# Fitting an antibody to an arginine-rich face of SsgA

How does an antibody grip a surface crowded with positive charge? This site, on an SsgA family sporulation and cell division regulator, is mostly helical and mixes long arginine and lysine side chains with nonpolar patches. Burying a charge costs energy, so a binder must compensate for the ones it covers while fitting the greasy surface between them.

The target sequence: MSVVEQYARAHILTDGDLPDQDDGGAIPVVLRYDPQLDPSKVCVALPGRGGRASGSREWTFSRELLEQGLRAPAGSGEVRVWPCGRVQAVVEFHSPQGCSVVQFENKALIRFLRRTYAATAQPVAH

The starting antibody Fv: VH: QVQLVQSGAEVKKPGASVKVSCKVSGYTSGLYFLHWVRQAPGKGLEWMGGFLLGLGNAIYAQKFQGRVTMTEDTSTDTAYMELSSLRSEDTAVYYCATEKLSPGEVDKLDPWGQGTLVTVSS VL: QSVVTQPPSVSAAPGQKVTISCSGSSSNIGGDYVSWYQQLPGTAPKLLIYDSKPASSGIPDRFSGSKSGTSATLGITGLQTGDEADYYCGTFDDSLDGWVFGGGTKLTVL

Modelled complex:
């Protein structure tokens, strides 16, 4: 089994770390899946702002939440996902600093999901 | 189980458009990708594109970009493939097929529709 | 040229074994599962092999698959005249972000 890591360009609509900033343009977001850590979970990392320490913010949540959120609003814990029109989805990421609202193209999320399914289903034949 | 029933055969003239339907039933919750595949007489299978059922944002094979439109009417659970500017080489059987996007189900097309013959002749 | 290639035809006598190859690249066969489809004359294709095994219990164990590197193989043992069909491999291609099929192989049972 191999780790899936996908960079996706996404639009921050609201950034909990920088509440007074413009929403800006597209930013790189990391989508990660490690079936050896937890085959049921995915991870989304936003770039950190001004911080040198960890440099990024991460949320780990069920892959099923992402699947459900593509079709209808779904939420669990610190993460909510809902469709936005026909071709986009919005993800809310909650932290002690506030809520980050990030808009993704459905194509990017669907491609990531497909790659996670292939990663858990890959044959290890010899 | 998923069942796919396609519209009947069509005869078209060059330059016209055709819209083939595929009615989807019997699927469970989850993510299903609906594929469109064609086969010219005596030739192999050719993938045209597809989209996730219930969602927009179709993906088209580059060869068909600009000529094909794939849509869905969710109120009737019917998918459509429209091919415009028809030429004689577009004469083919057009199939719909599904792929469930989940562990152990990805990367296979099952089931297939019965096919729709489209004949383009002058 | 197809992104994924198959021999155009193979033939063998009843009771014999044949193999059908499917050659691709790291963006398709090398990184994804390969599925095989049987198309009997005048019918729609049907899923035959997935993950190197018969895709359902209705498919005889004499159908098998294997995959190594960027190539896949369909194996058919104990050939019967009813096995005469066209066979296609198919897979997802990450670089094209889309599905691809091999060119197809016509199996003749003589």
């Amino acid at each position: 089994m191999s780790v899936v890591e996908q960079y996706a360009r996404a639009h921050i609509l609201t950034d909990g770390d920088l509440p007074d900033q413009d929403d800006g343009g597209a930013i790189p977001v990391v989508l990660r899946y490690d079936p050896q850590l937890d085959p049921s979970k995915v991870c989304v990392a936003l770039p950190g702002r001004g911080g040198r320490a960890s440099g990024s913010r991460e949320w780990t949540f069920s892959r099923e939440l992402l699947e459900q959120g593509l079709r209808a609003p779904a939420g669990s814990g610190e993460v909510r996902v809902w469709p936005c029109g026909r071709v986009q989805a919005v993800v809310e990421f909650h932290s002690p600093q506030g809520c980050s609202v990030v808009q993704f193209e459905n194509k990017a999320l669907i491609r990531f999901l497909r790659r996670t399914y292939a990663a858990t289903a890959q044959p290890v034949a010899h | 189980q998923v069942q796919l029933v396609q519209s009947g055969a069509e005869v078209k003239k060059p330059g016209a458009s055709v819209k083939v339907s595929c009615k989807v039933s019997g699927y469970t919750s989850g993510l299903y990708f609906l594929h469109w595949v064609r086969q010219a007489p005596g030739k192999g299978l050719e993938w045209m594109g597809g989209f996730l059922l219930g969602l927009g944002n179709a993906i088209y094979a580059q060869k068909f970009q600009g000529r094909v439109t794939m849509t869905e009417d969710t109120s009737t659970d019917t998918a459509y493939m429209e091919l415009s500017s028809l030429r004689s080489e577009d004469t083919a059987v057009y199939y719909c097929a599904t792929e469930k996007l989940s562990p152990g189900e990805v990367d296979k097309l099952d089931p297939w529709g019965q096919g729709t013959l489209v004949t383009v002749s002058s | 040229q197809s992104v994924v290639t198959q021999p155009p035809s193979v033939s063998a006598a009843p009771g014999q074994k044949v193999t059908i190859s499917c050659s691709g690249s790291s963006s398709n066969i090398g990184g994804d599962y390969v599925s095989w489809y049987q198309q009997l004359p005048g019918t729609a294709p049907k899923l035959l092999i997935y993950d190197s095994k018969p895709a359902s219990s209705g498919i005889p164990d004499r159908f098998s698959g294997s995959k190594s590197g960027t190539s896949a193989t369909l194996g058919i043992t104990g050939l019967q005249t009813g096995d005469e069909a066209d066979y296609y491999c198919g897979t997802f291609d990450d670089s094209l972000d889309g599905w691809v099929f091999g060119g197809g192989t016509k199996l003749t049972v003589l």

Every structure and binding effect here was computed, not measured. Antibody residues are marked HC (heavy chain) or LC (light chain) and numbered sequentially along each chain; unmarked residues belong to the target. Each mutant was built on, and compared with, the best design so far, called the parent.

## 1. HC F33Y and HC L52D

HC Phe33, in CDR-H1, grazed Arg114, while HC Leu52, in CDR-H2, rested on Ile110. Predicted binding was essentially unchanged. The new tyrosine packed against Ile110, the aspartate hardly reached it, and HC Leu31 lost contact with Glu67. One nonpolar contact may have replaced another.

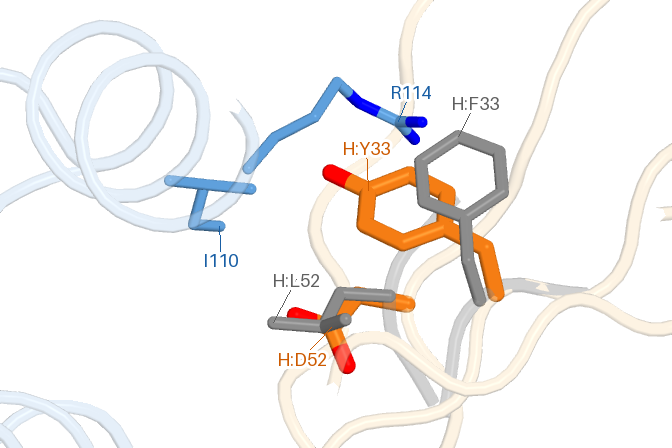
HC F33Y and HC L52D near Ile110 and Arg114, with old side chains gray, new ones orange and target residues blue. The close-ups each come from a single predicted structure, whose polar contacts are dashed; a bond that most other predictions lack is treated as absent in the text.

## 2. HC L31F, HC G104N and LC G31N

HC Leu31 lay against Glu67 and Arg71; neither glycine had a steady target contact. This mutant ranked far worse and could not be placed confidently on the target. A rigid ring might crowd the space the leucine filled, but replacing either glycine could also have strained a loop.

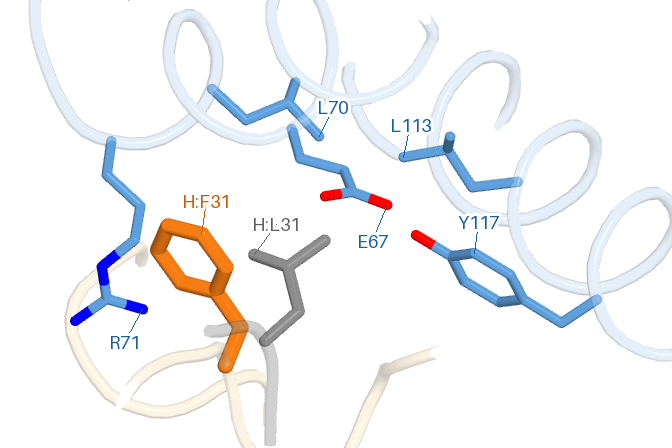
HC L31F, overlaid on the parent's pose, near Glu67, Leu70 and Arg71.

## 3. HC L53F, HC V106P and LC D51N

HC Leu53 made a backbone hydrogen bond to Arg71, HC Val106 packed on Tyr117, and LC Asp51 had no lasting contact. Predicted binding fell sharply, with no reliable pose to inspect. Proline restricts the backbone and may have reshaped CDR-H3, though any of the swaps could have been responsible.

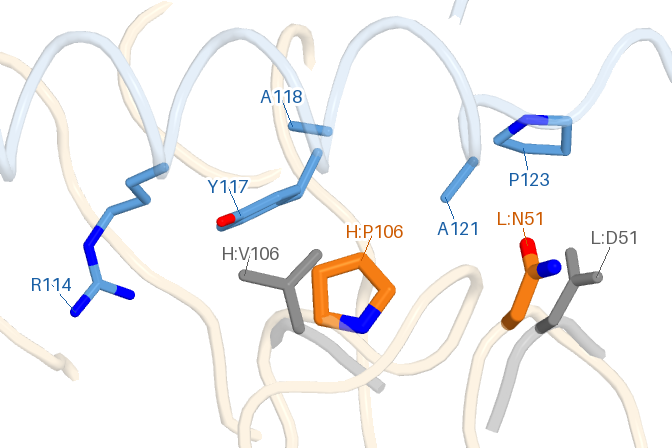
HC V106P and LC D51N, overlaid on the parent's pose, near Arg114, Tyr117 and Ala121.

## 4. HC G54V and LC D51E

HC Gly54 brushed Arg71, and LC Asp51 made no consistent contact. The predicted effect was negative, and the pose was again uncertain. Branched valine may have suited this CDR-H2 position poorly, but both mutants altering LC Asp51 had now lost ground, so it was also a suspect.

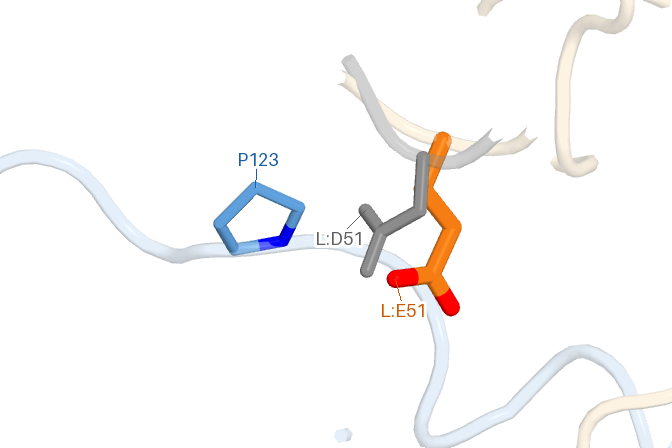
LC D51E beside Pro123.

## 5. HC N57D and LC S56D

HC Asn57 sat against Val87 and Lys107, whereas LC Ser56 did not engage the target. Predicted binding improved, and this mutant became the parent, carrying both swaps forward.

HC Asp57 kept the packing and added a salt bridge to Lys107 and a hydrogen bond to its backbone. Aspartate has nearly the shape of asparagine, so it could supply a complementary charge without disturbing the fit. LC Asp56 made no steady contact, although its charge may have helped at a distance.

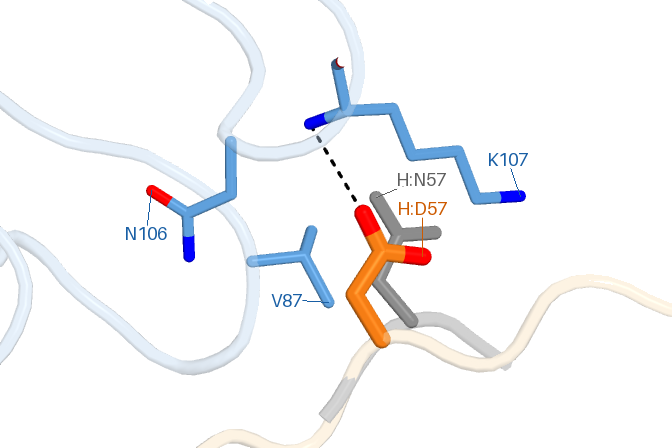
HC N57D with Val87, Asn106 and Lys107.

## 6. LC G31R, LC S52T and LC F92W

LC Gly31 just reached Ala118, LC Ser52 had no stable contact, and LC Phe92, in CDR-L3, packed on Arg114. By the model, this mutant was more likely to bind. It became the parent, with all three swaps retained.

LC Trp92 still lay against Arg114, and HC Leu31 and HC Leu55 gained packing on Ile110. Tryptophan's broad, electron-rich ring is a good partner for arginine, which could explain the gain, though the swap was not tested alone. LC Thr52 stayed out of contact, and LC Arg31 sat near Arg115, a like-charge pairing with no obvious benefit.

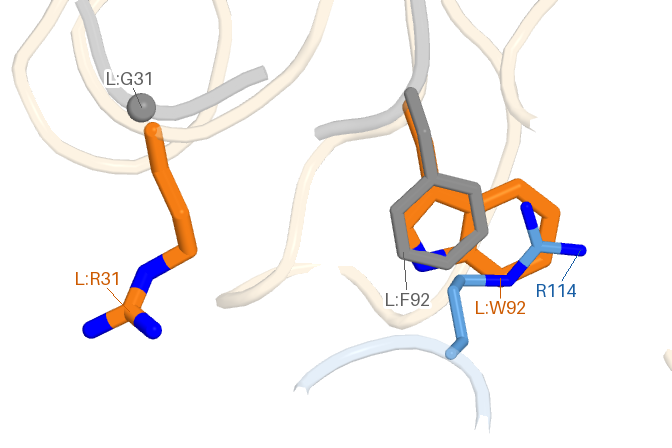
LC G31R and LC F92W, shown with Arg114.

## 7. HC P103E and LC Y33M

HC Pro103 rested on Tyr117. LC Tyr33, in CDR-L1, packed on Ala121 and hydrogen-bonded to its backbone. The mutant ranked worse.

The glutamate formed a salt bridge with Arg63 and a hydrogen bond to Thr120, and HC Gly56 gained a backbone bond to Arg86. Methionine kept the Ala121 packing but lost the hydrogen bond, while HC Leu31 and HC Leu55 left Ile110. The new polar contacts apparently could not cover the losses.

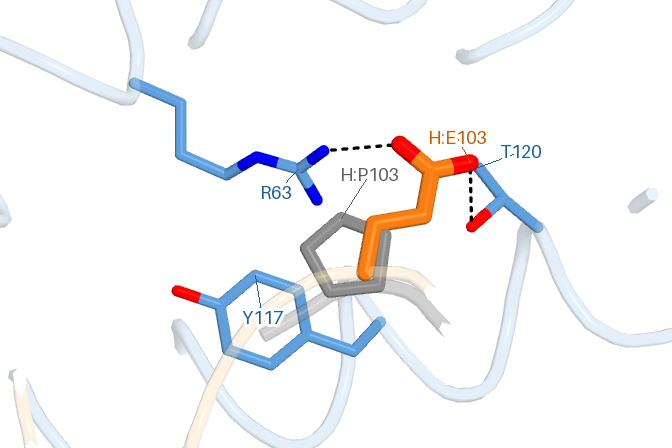
HC P103E among Arg63, Tyr117 and Thr120.

## 8. HC P103I and LC D94E

HC Pro103 packed on Tyr117, while LC Asp94 formed salt bridges with Arg111 and Arg115, plus a backbone hydrogen bond to Arg111. Predicted binding held about level, so the parent stayed.

Isoleucine spread across Arg63, Tyr117 and Thr120. The longer glutamate held Arg115 but let go of Arg111, and LC Tyr33 lost its packing on Ala121. Gains and losses may have cancelled.

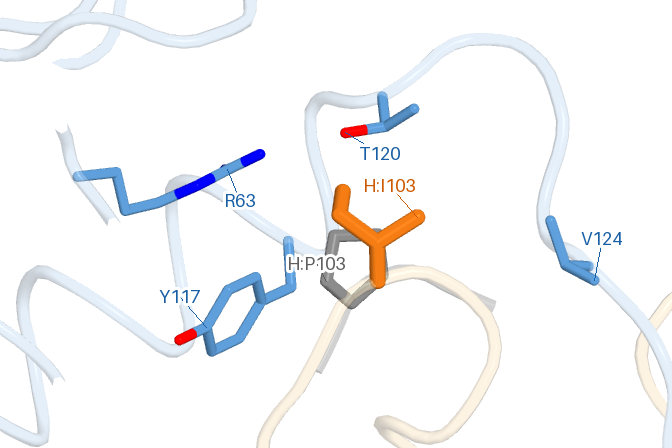
HC P103I with Arg63, Tyr117, Thr120 and Val124.

## 9. LC T52Y and LC W92F

LC Thr52 had no steady contact, and LC Trp92 lay on Arg114. The predicted effect was strongly negative.

Phenylalanine still packed on Arg114, and the tyrosine found no partner. HC Leu31 and HC Leu55 lost Ile110, and HC Leu101 lost its backbone hydrogen bond to Tyr117. This was consistent with the larger ring supporting the wider interface, although the bulky new tyrosine could also have done harm.

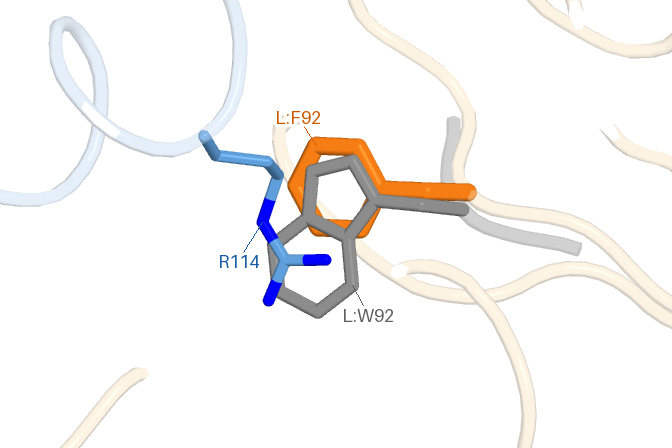
LC W92F next to Arg114.

## 10. HC D57N, LC Y33H and LC D94S

HC Asp57 touched Val87 and Lys107, LC Tyr33 held Ala121, and LC Asp94 paired with Arg111 and Arg115. By the model, the mutant was much less likely to bind.

Asparagine bonded to the Arg86 backbone instead, histidine packed on Ala121 and Gln122 without a hydrogen bond, and serine made no steady contact. The same three heavy-chain contacts vanished as in mutant 9. Removing two acids from this basic site probably contributed.

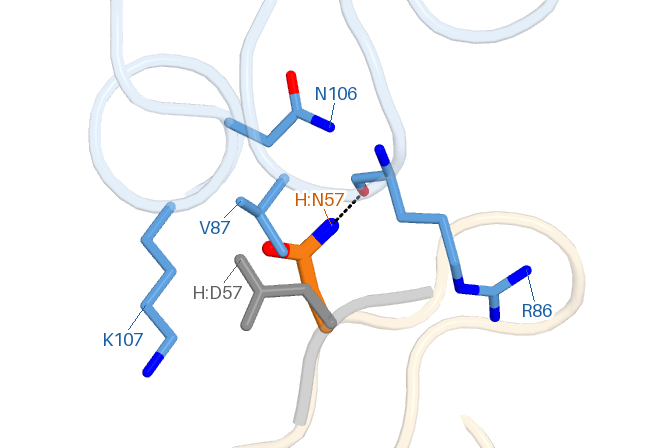
HC D57N with Arg86, Val87 and Lys107.

## 11. HC S102N and LC Y33D

HC Ser102 skimmed Tyr117, and LC Tyr33 both packed on and bonded to Ala121. Predicted binding was greatly reduced.

Asparagine made equally little contact, while aspartate lost hold of the target. Those three heavy-chain contacts disappeared again. A short acid seemed a poor match for this uncharged stretch, however basic the site was overall.

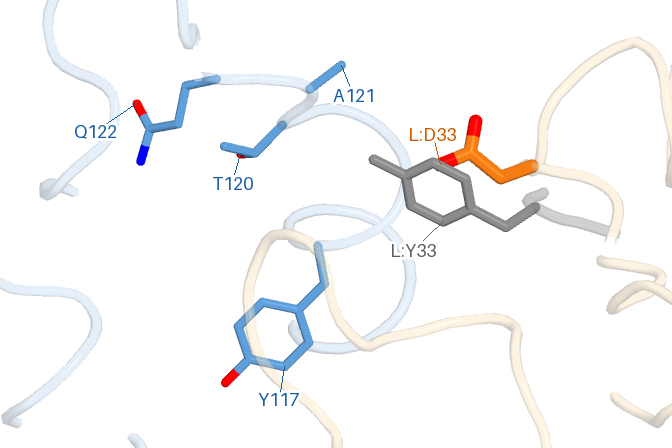
LC Y33D near Tyr117, Thr120, Ala121 and Gln122.

## 12. HC F33Y and HC G54N

HC Phe33 only grazed Arg114, and HC Gly54 had no steady contact in this parent. The mutant ranked about the same and was not kept.

Tyrosine again packed on Ile110, and asparagine found no partner. HC Leu55 lost Ile110 and HC Leu101 lost its bond to Tyr117, so the tyrosine may once more have compensated. Glycine was evidently not essential at HC position 54.

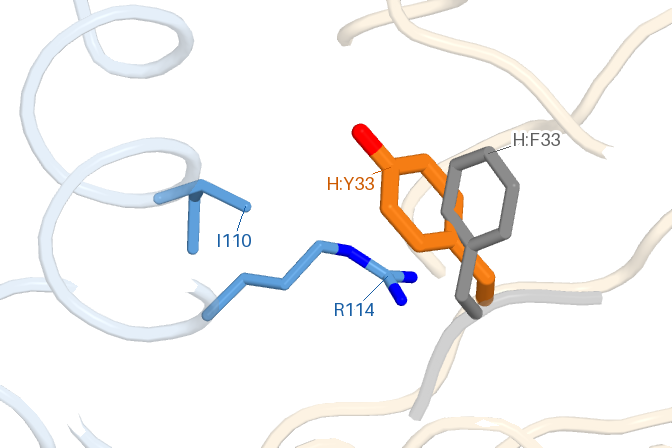
HC F33Y with Ile110 and Arg114.

## 13. HC S102N and LC Y33W

HC Ser102 lay at the edge of Tyr117, with LC Tyr33 bonded to the Ala121 backbone. Predicted binding was reduced.

Asparagine still only skimmed Tyr117. Tryptophan packed on Thr120, Gln122 and Pro123 but lacked the Ala121 bond, and the heavy-chain losses of mutant 11 recurred. Since both mutants carried HC S102N, the milder drop here showed that the model preferred tryptophan to aspartate, probably because it preserved some packing.

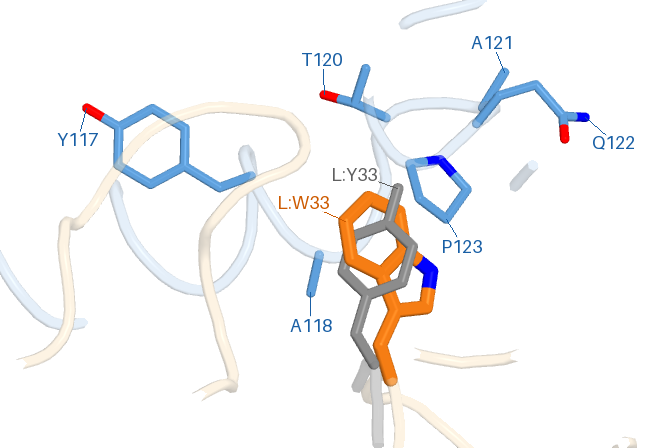
LC Y33W near Thr120, Ala121, Gln122 and Pro123.

## 14. HC S29F, HC E99K and LC Y33S

HC Ser29 brushed Arg71, HC Glu99 formed a salt bridge with Arg114, and LC Tyr33 gripped Ala121. The mutant ranked far worse, and no trustworthy pose emerged. Lysine would repel the arginine that glutamate had attracted, and serine would lack tyrosine's reach, but the three effects could not be separated.

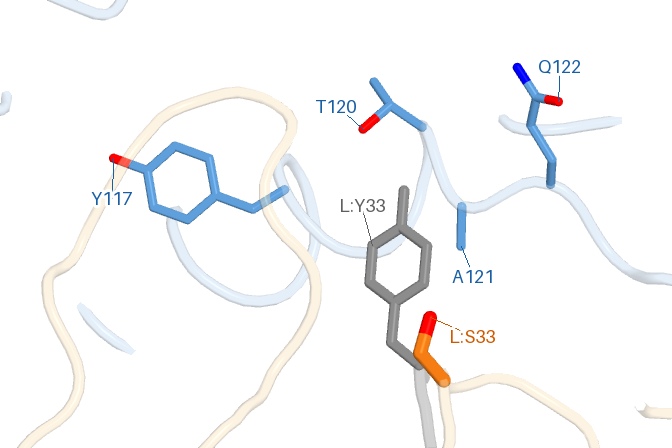
LC Y33S, overlaid on the parent's pose, near Thr120, Ala121 and Gln122.

## 15. HC D57N and HC L101M

HC Asp57 lay against Val87 and Lys107; HC Leu101 packed on Ile110 and made a backbone hydrogen bond to Tyr117. The model judged this mutant less likely to bind.

Asparagine kept the packing without the charge, and neighboring HC Ala58 lost its backbone bond to Lys107. Methionine shifted to Arg114 and Tyr117, and HC Pro103 picked up Thr120, but HC Leu31 and HC Leu55 left Ile110. Weaker attraction to Lys107 and poorer cover of Ile110 were both plausible causes.

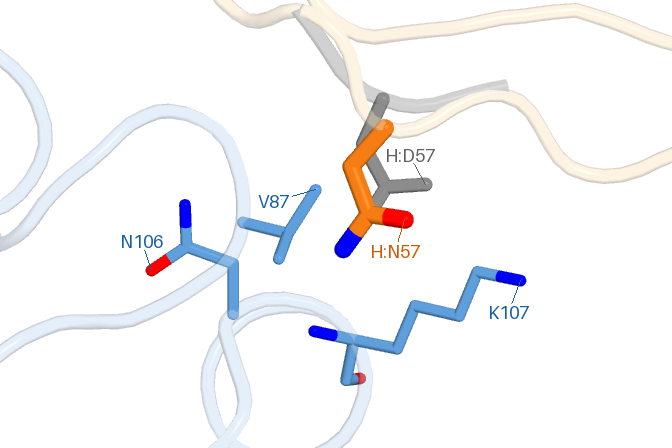
HC D57N beside Val87, Asn106 and Lys107.

## 16. HC A58S and LC D97T

HC Ala58 bonded to Lys107 through its backbone, and LC Asp97 hardly touched Arg111. The predicted effect was roughly neutral, leaving the parent in place.

Serine preserved the bond, which needed no particular side chain, and threonine made no steady contact. HC Gly56 and HC Asp57 gained hydrogen bonds to Arg86 and Asn106, respectively. These may have offset the loss of LC Asp94's backbone bond to Arg111 and of Ile110 packing by HC Leu31 and HC Leu55.

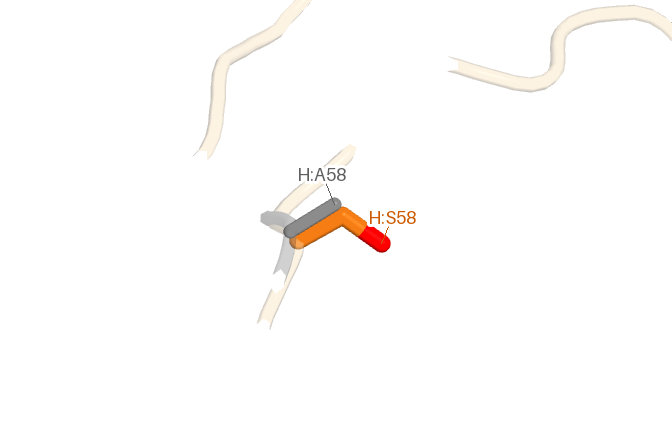
HC A58S, with no target residue close enough to be drawn.

## 17. HC L55A, LC Y33H and LC D94I

HC Leu55 packed on Ile110, LC Tyr33 held Ala121, and LC Asp94 bridged Arg111 and Arg115. Predicted binding dropped steeply.

Alanine merely grazed Arg86, histidine packed only on Gln122, and HC Leu31 lost Ile110. Isoleucine kept the backbone bond to Arg111 and lay against both arginines, but could not balance their charge. The damage may have been spread across all three positions.

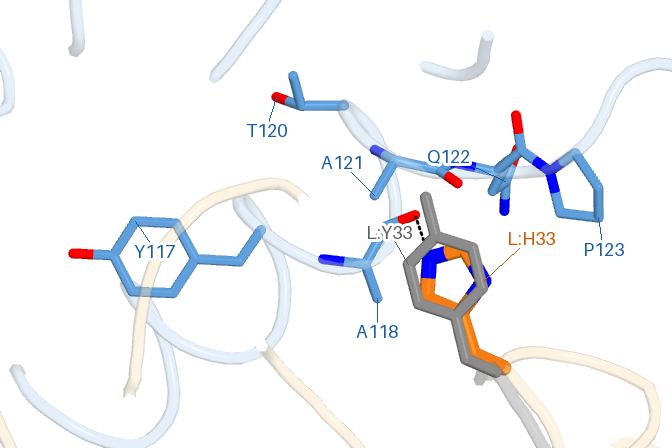
LC Y33H near Thr120, Ala121 and Gln122.

## What this target wants

The best design was mutant 6, which carried HC N57D with LC G31R, S52T, S56D and F92W. It ranked far better than the start and had a confidently predicted interface.

Its sequence: VH: QVQLVQSGAEVKKPGASVKVSCKVSGYTSGLYFLHWVRQAPGKGLEWMGGFLLGLGDAIYAQKFQGRVTMTEDTSTDTAYMELSSLRSEDTAVYYCATEKLSPGEVDKLDPWGQGTLVTVSS VL: QSVVTQPPSVSAAPGQKVTISCSGSSSNIGRDYVSWYQQLPGTAPKLLIYDTKPADSGIPDRFSGSKSGTSATLGITGLQTGDEADYYCGTWDDSLDGWVFGGGTKLTVL

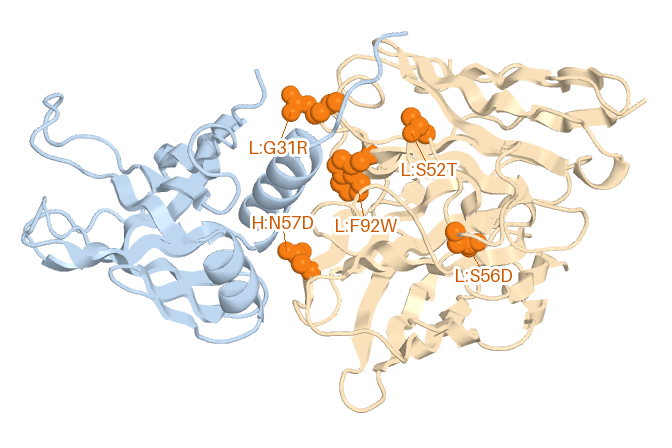
The final complex, with the target pale blue, the binder pale orange and the changed side chains as orange spheres.

The predictions favored acids placed directly at the target's basic residues: HC Asp57 at Lys107, HC Glu99 and HC Asp107 at Arg114, and LC Asp94 between Arg111 and Arg115. They also favored a large aromatic, LC Trp92, against Arg114, and LC Tyr33 for both packing and hydrogen bonding at Ala121. Nonpolar side chains covered the rest, with HC Leu31, Leu52, Leu55 and Leu101 around Ile110, and HC Pro103 and Val106 on Tyr117, though some of these contacts could be traded without a predicted cost.

Because swaps came in groups, individual credit remained uncertain. Still, the predictions argued against removing the charge at HC 57, HC 99 or LC 94, shrinking LC Trp92, or replacing LC Tyr33, especially with a small or acidic residue. Negative charge alone was not enough: the model preferred acids with a basic partner in reach and the surrounding packing intact.